# Shaping a nanobody against a bacterial MGMT family protein

The target is a bacterial MGMT family protein: MYSLNLKRKGNCFEEVYKVVRNIPEGKVMTYGQISRILGISPRTVGWALHSNKDPVNVPCHRVVNKDGRIAPGYVFGGQGEQRMKLISEGIEFIDDCHVNKSFIVC

The starting binder is a nanobody (VHH): QVQLVESGGGLVQAGGSLRLSCAASGRTFSTKAMGWFRQAPGKERDIVAAISHNGRSTYYADSVKGRFTISRDNAKNTVYLQMNSLKPEDTAVYYCNALNPRGFTASYYTSWGQGTQVTVSS

Modelled complex:
């Protein structure tokens, strides 16, 4: 039953990527917000973003946790790369790894 | 066309200080995050510091954190790098550029200034 499980997983991930594509430059979303929009677990959201093969068109760097924390293991160059991408988009940080929550979309 | 002119480099003894300047031409300076990069002989060009368009958020590579300070003056279209407690390992040509959010290795950038040489003697 391998193909059914892969197909369901792939469909879930693509729905995550559709939400992420719509996050505006200069804003972020949380894993929890995406989880609630799609009715899937925040862990599944994280796994979809970790599996992202197209970071140019699916800006997964714009996803943070509920406290505004950037990913410790951001797969496209590590936490410093995510921080630099967000800084280059105008995001403000309150410390080395937390964005100001005012940048989280409503 | 964006033009970038780095200045302020020189020869300095270890423990010394230098202040680099980057004059940017063009109308987009105040809307762009800016970075300082450096390239030592035989090494790739790597980012050392970055600053947001309004100056409120910064990034520093671990090798320079606590010693280097990036700042900007948007009225003068200029970004600065104050380098304190300089080490021989800081010897490099230093370049500034407007940050590309797609990536920060030299391959993401098609236009560079001539850079400014910093040489730190022991």
């Amino acid at each position: 039953m391998y193909s059914l499980n892969l197909k369901r997983k792939g469909n879930c991930f693509e729905e995550v990527y559709k939400v992420v594509r719509n996050i505006p430059e200069g804003k972020v979303m949380t894993y929890g917000q995406i989880s609630r929009i799609l009715g899937i677990s925040p862990r599944t959201v994280g796994w979809a973003l970790h599996s992202n093969k197209d970071p140019v068109n699916v800006p997964c760097h714009r996803v943070v946790n509920k406290d505004g924390r950037i990913a410790p293991g951001y797969v496209f160059g590590g936490q410093g790369e995510q921080r630099m991408k967000l800084i280059s988009e105008g995001i403000e940080f309150i410390d080395d790894c937390h964005v100001n929550k005012s940048f989280i979309v409503c | 066309q964006v033009q970038l002119v780095e200045s302020g480099g020189g020869l300095v003894q270890a423990g010394g200080s230098l202040r680099l300047s980057c004059a940017a031409s063009g109308r987009t300076f105040s809307t762009k995050a800016m970075g300082w990069f450096r390239q030592a002989p035989g090494k790739e060009r790597d980012i050392v510091a970055a600053i947001s368009h309004n100056g409120r958020s910064t990034y520093y590579a671990d090798s320079v954190k606590g010693r280097f300070t990036i700042s900007r003056d948007n009225a003068k279209n200029t970004v600065y790098l104050q380098m304190n407690s300089l080490k021989p390992e800081d010897t490099a040509v230093y370049y500034c550029n407007a940050l590309n959010p797609r990536g920060f290795t030299a391959s993401y950038y098609t236009s560079w200034g001539q850079g400014t040489q910093v040489t730190v003697s022991s």

Residues are numbered sequentially along each chain, without an antibody scheme. The nanobody sits against a target helix that offers nonpolar Met84 and Ile87 among polar Glu81, Arg83, Lys85 and Ser88. Its CDR2 also reaches the target's following loop, at Glu92 and Phe93.

Every structure and outcome here is computed, and none was measured. Each mutant is built on and compared with the current lead, initially the starting design.

## 1. S57E/R102P

In CDR2, Ser57 rests on target Ile87 and hydrogen-bonds to the Phe93 backbone, while CDR3's Arg102 grazes target Val56. Mutating both is predicted to impair binding severely, leaving no reliable pose. Glutamate may be repelled by target Glu92, or proline may distort CDR3.

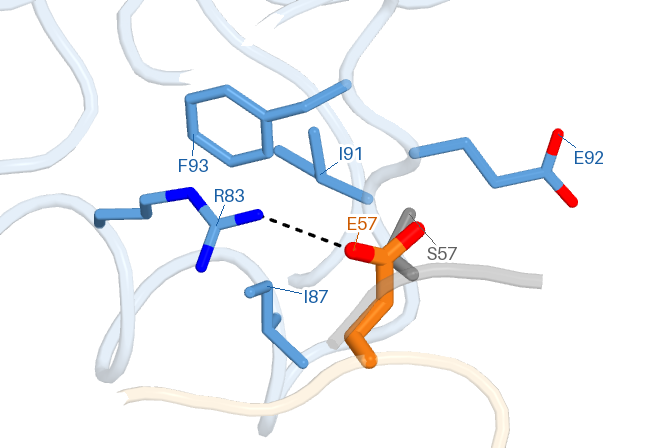
S57E near target Ile87, Glu92 and Phe93, with the old side chain gray, the new one orange and target residues blue. Throughout, dashed lines are the polar contacts of just the one model drawn; the discussion ignores those that don't recur across predictions.

## 2. A33K/H53T/F104Q

Ala33 in CDR1 meets target Ile87 and Ser88, His53 in CDR2 brushes target Gly90, and Phe104 in CDR3 covers target Glu81, Met84 and Lys85. The modelled interaction gets far weaker, with no dependable placement. Lysine may be too long for alanine's spot, though any of the three could be responsible.

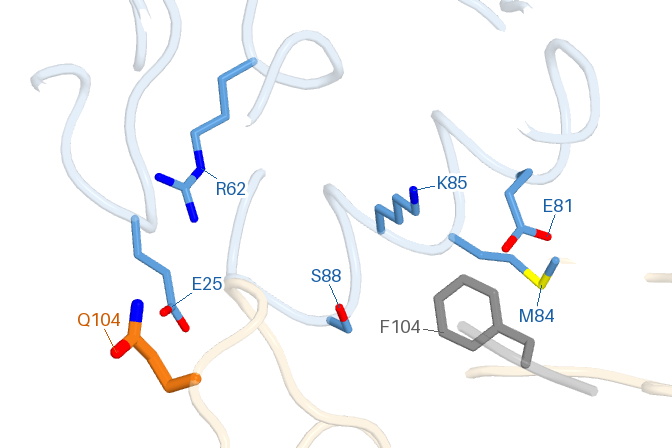
F104Q overlaid on the lead's pose, near target Glu81, Met84 and Lys85.

## 3. A33S/T58G

This mutant adds a hydroxyl to Ala33, beside target Ile87, and strips the side chain from Thr58, whose backbone hydrogen-bonds to target Arg83. Predicted binding falls sharply and the pose becomes uncertain. Glycine could still make that bond, but its flexibility may loosen CDR2.

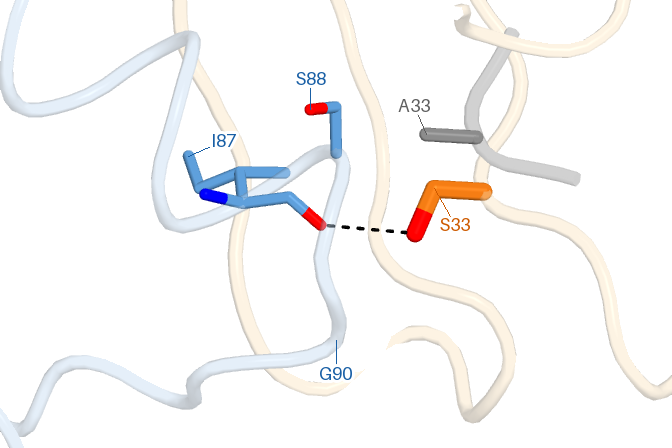
A33S beside target Ile87, Ser88 and Gly90.

## 4. R56H/F104Y

CDR2's Arg56 forms a salt bridge with target Glu92, and the binder's Phe104 lies across the helix. These mutations are predicted to impair binding. His56 makes no lasting contact, and Tyr104 keeps target Glu81 and Met84 but loses Lys85. Those losses probably outweigh new packing between binder Pro101 and target Glu25.

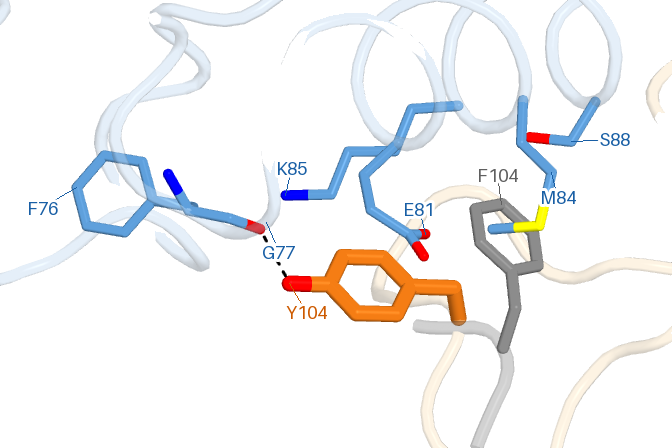
F104Y with target Glu81, Met84 and Lys85.

## 5. R56F/Y59W

Arg56, the partner of target Glu92, now changes along with CDR2's Tyr59, which lies against target Gly80 and Met84. Predicted binding is essentially unchanged, so the current lead stays. Phe56 only skims target Glu92, while Trp59 keeps tyrosine's packing and hydrogen-bonds to the target's Gly80 backbone. Binder Pro101 also meets target Glu89. These gains may offset the missing salt bridge.

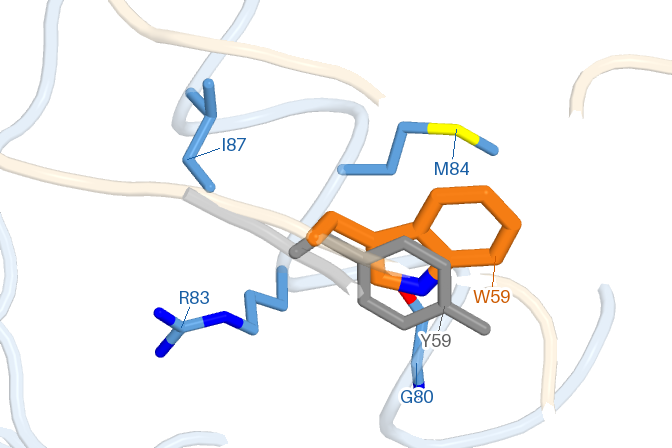
Y59W beside target Gly80, Arg83 and Met84.

## 6. A33D/R56K/Y59F

Ala33, Arg56 and Tyr59 touch target Ile87, Glu92 and Met84, respectively. Replacing all three makes the modelled interaction much weaker, and no trustworthy pose emerges. Two mutations are conservative, so suspicion falls on aspartate, whose charge would sit beside the target's nonpolar Ile87.

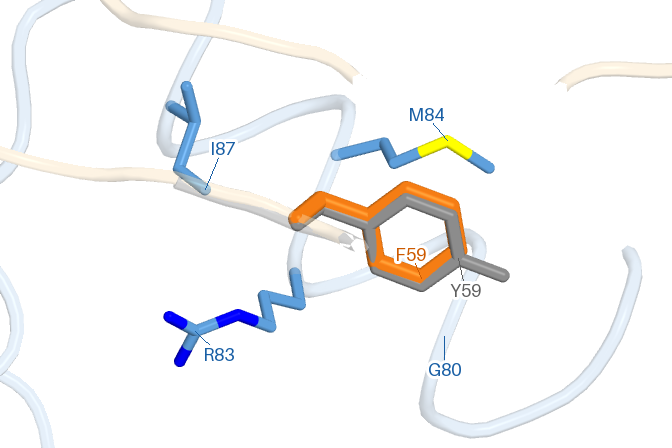
Y59F overlaid on the lead's pose, near target Gly80 and Met84.

## 7. I51F/G103S/F104V

Ile51 in CDR2 and Gly103 in CDR3 lightly touch target Ile87 and Glu81, respectively, while binder Phe104 covers the helix. The mutant is predicted to bind far more weakly and cannot be placed reliably. Extra bulk at 51 may disturb the nanobody's own packing, and valine has less reach than phenylalanine.

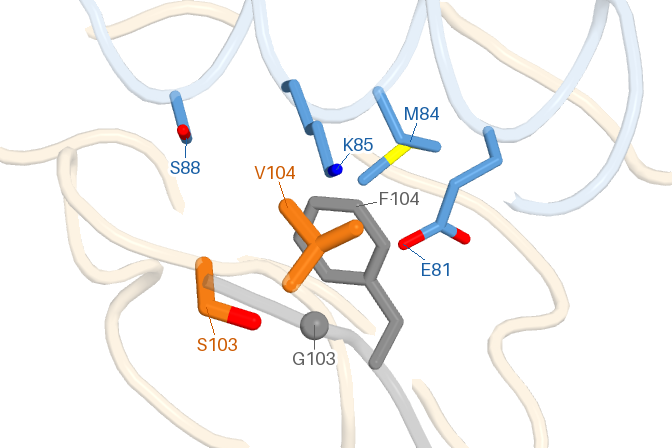
F104V and G103S near target Glu81, Met84 and Lys85.

## 8. Y59N/P101A

Tyr59 leans on target Gly80 and Met84, and CDR3's Pro101 skims target Lys85, Ser88 and Glu89. With both replaced, the modelled interaction weakens. Asn59 contacts target Met84 and hydrogen-bonds to Arg83, and Ala101 meets target Glu89, but Arg56 stops packing against target Glu92. An exposed hydrogen bond competes with water and may not repay the lost packing.

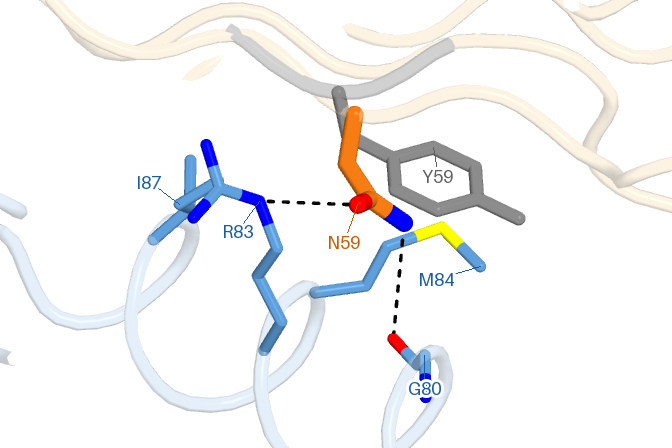
Y59N with target Gly80, Arg83 and Met84.

## 9. A33S/F104D/A106D

The binder's Ala33 and Phe104 both touch the helix, whereas Ala106 in CDR3 has no regular partner. A large loss of binding is predicted, without a credible pose. Two new carboxylates may be unwelcome near target Glu81, although A33S could also contribute.

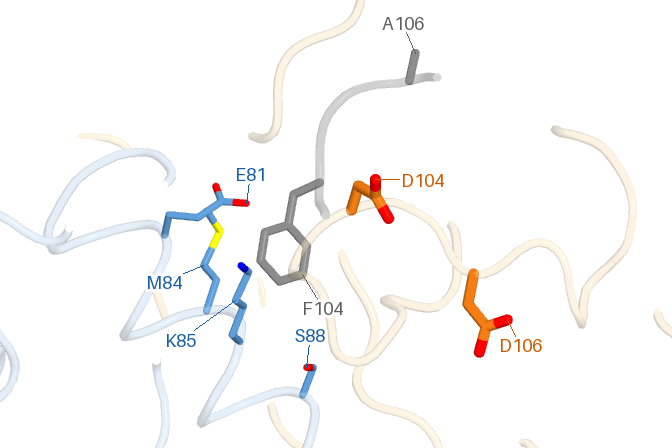
F104D and A106D overlaid on the lead's pose, with target Glu81, Met84 and Lys85.

## 10. Y59S/R102Y

Tyr59 covers target Gly80 and Met84, while Arg102 just reaches target Val56. This pair of mutations is predicted to impair binding. Ser59 sits against target Arg83 and Met84, and Tyr102 remains as peripheral as the arginine. Like asparagine, polar serine may be a poor partner for methionine.

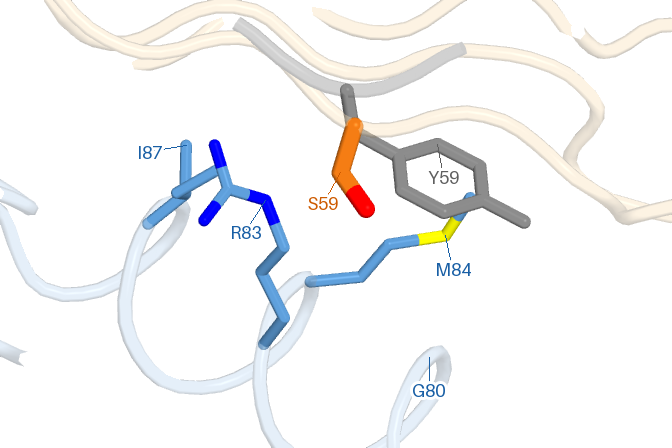
Y59S near target Gly80, Arg83 and Met84.

## 11. I51T/Y59M

Both mutations fall in CDR2, where Ile51 grazes target Ile87 and Tyr59 meets target Met84. The modelled interaction weakens drastically, leaving no reliable contacts to explain why. One possibility is that polar threonine supports the loop less well.

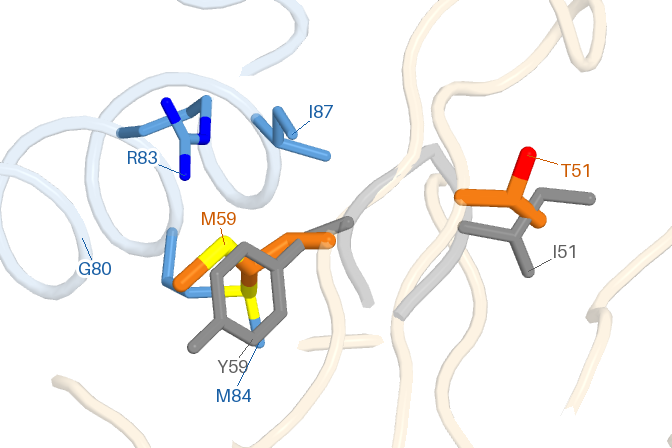
Y59M and I51T with target Met84 and Ile87.

## 12. S52Y/Y59N/F104V

CDR2's Ser52 makes glancing contact with target Ile87, while Tyr59 and Phe104 share target Met84. Changing them is predicted to impair binding greatly, and the pose is unresolved. Removing both rings may uncover the methionine, or tyrosine may crowd position 52.

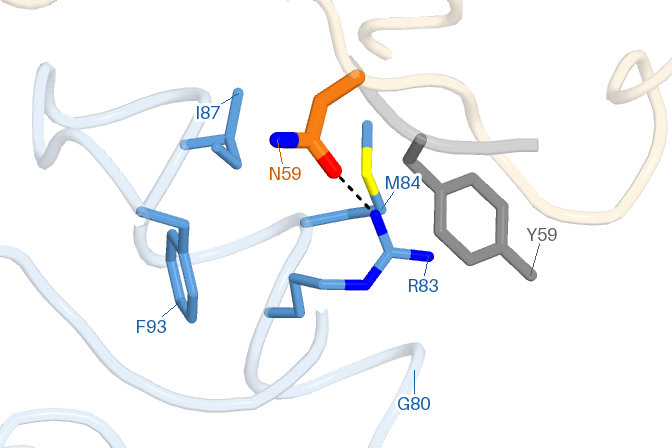
Y59N among target Arg83, Met84, Ile87 and Phe93.

## 13. S57Q/Y59A

Ser57 touches target Ile87 and bonds to the Phe93 backbone, and Tyr59 rests on target Gly80 and Met84. The modelled interaction gets stronger, making this mutant the current lead.

Gln57 keeps serine's contacts and adds packing against target Glu92. Ala59 fits against target Arg83 and Met84, binder Ala50 joins it on Met84, and binder Tyr108 reaches target Val56. Meanwhile, target Glu92 loses its hydrogen bond with binder Asn54 and its packing with Arg56. A small nonpolar residue at 59 may let the helix settle closer while glutamine holds the loop, but neither mutation is tested alone.

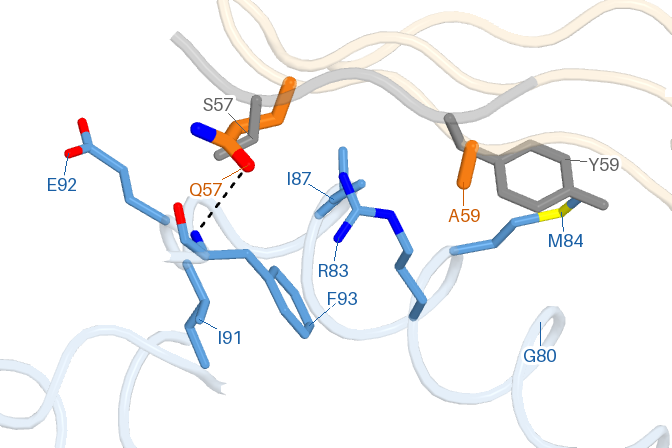
S57Q and Y59A with target Arg83, Met84, Ile87, Glu92 and Phe93.

## 14. A33L/Q57L/F104Y

In the new lead, Ala33 touches target Ser88, Gln57 bonds to target Phe93, and binder Phe104 still spans the helix. Predicted binding drops steeply with these mutations, and no convincing pose remains. Leucine's side chain cannot hydrogen-bond at 57 and may be too bulky at 33.

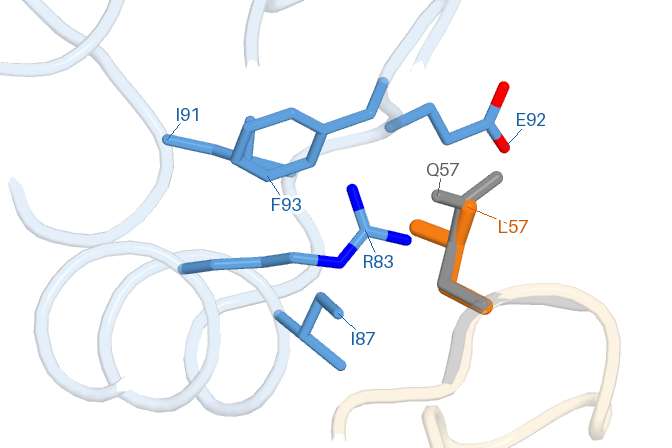
Q57L overlaid on the lead's pose, near target Ile87, Glu92 and Phe93.

## 15. L99S/G103S/F104Q

Within CDR3, Leu99 contacts target Ser88, Gly103 has no steady partner, and Phe104 covers target Glu81, Met84 and Lys85. The trio is predicted to improve binding and is carried forward.

The nanobody shifts its position. Ser99 meets target Glu89, while Ser103 and Gln104 brush the region around target Pro24. Framework Ile47 gains target Lys85, Ala50 gains target Ser88, and Gln57 trades packing on target Ile87 for Phe93. Binder Arg102 no longer packs against target Val56. The benefit probably comes from this overall rearrangement. F104Q also appears in mutant 2, so its accompanying mutations seem to matter.

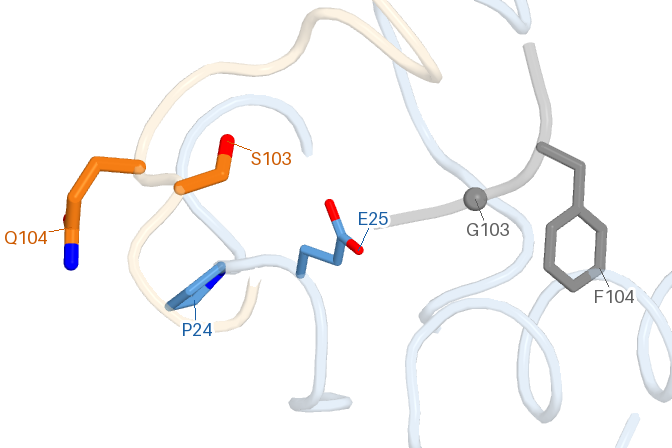
F104Q and G103S near target Pro24 and Glu25, with the previous binder overlaid on the new pose.

## 16. G35N/Q57W/A59L

CDR1's Gly35 grazes target Ser88, Gln57 holds target Phe93, and Ala59 adjoins target Arg83 and Met84. Enlarging all three makes the modelled interaction far weaker and the placement unreliable. Crowding is a plausible cause, as is losing glutamine's hydrogen bond.

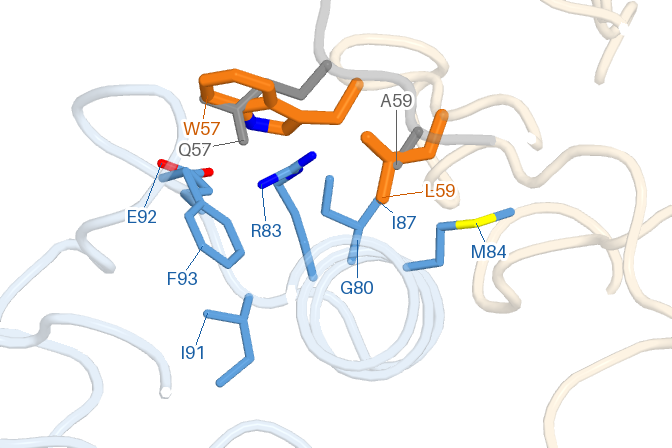
Q57W and A59L with target Arg83, Met84 and Phe93.

## 17. G35A/S52L

Gly35 and Ser52 only just reach target Ser88 and Ile87, respectively. These mutations are predicted to improve binding, and both are kept. Ala35 remains a light contact, but Leu52 nestles against target Ile87, Gly90 and Glu92, while Ala59 loses target Arg83. Leucine plausibly fills space between helix and loop, though alanine may also help by stiffening the binder.

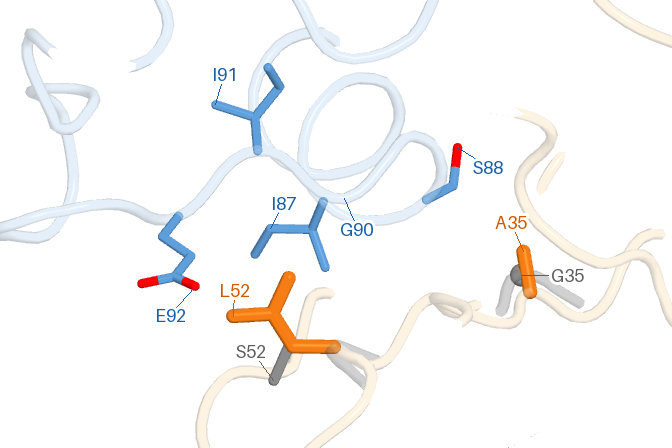
S52L and G35A beside target Ile87, Ser88, Gly90 and Glu92.

## What this target wants

Mutant 17 is the best design overall, with much stronger predicted binding than the start. It carries G35A/S52L/S57Q/Y59A/L99S/G103S/F104Q.

Final sequence: QVQLVESGGGLVQAGGSLRLSCAASGRTFSTKAMAWFRQAPGKERDIVAAILHNGRQTAYADSVKGRFTISRDNAKNTVYLQMNSLKPEDTAVYYCNASNPRSQTASYYTSWGQGTQVTVSS

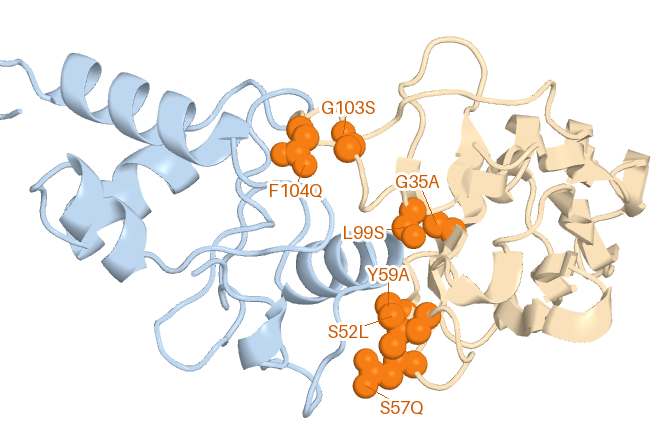
The final complex, with the target pale blue, the binder pale orange and side chains that differ from the start as orange spheres.

The predictions favor a compact, nonpolar face against the target helix. Binder Ala33 and Ala50 meet target Ser88, Ile47 and Ala59 meet target Met84, and Ala50 and Leu52 cover target Ile87.

Polar contacts surround this patch. Position 57 appears to suit an uncharged hydrogen-bonding side chain, with glutamine reaching the target's Phe93 backbone. The backbones of binder Thr58 and Asn100 bond to target Arg83 and Glu25, respectively, while binder Ser99 and Tyr108 rest on target Glu89.

The predictions disfavor added acidic residues, larger side chains at 33, glycine at 58 and small polar residues at 59, although each warning comes from combined mutations. Aromatic rings at 59 and 104 are dispensable in the model when the neighboring positions change suitably with them.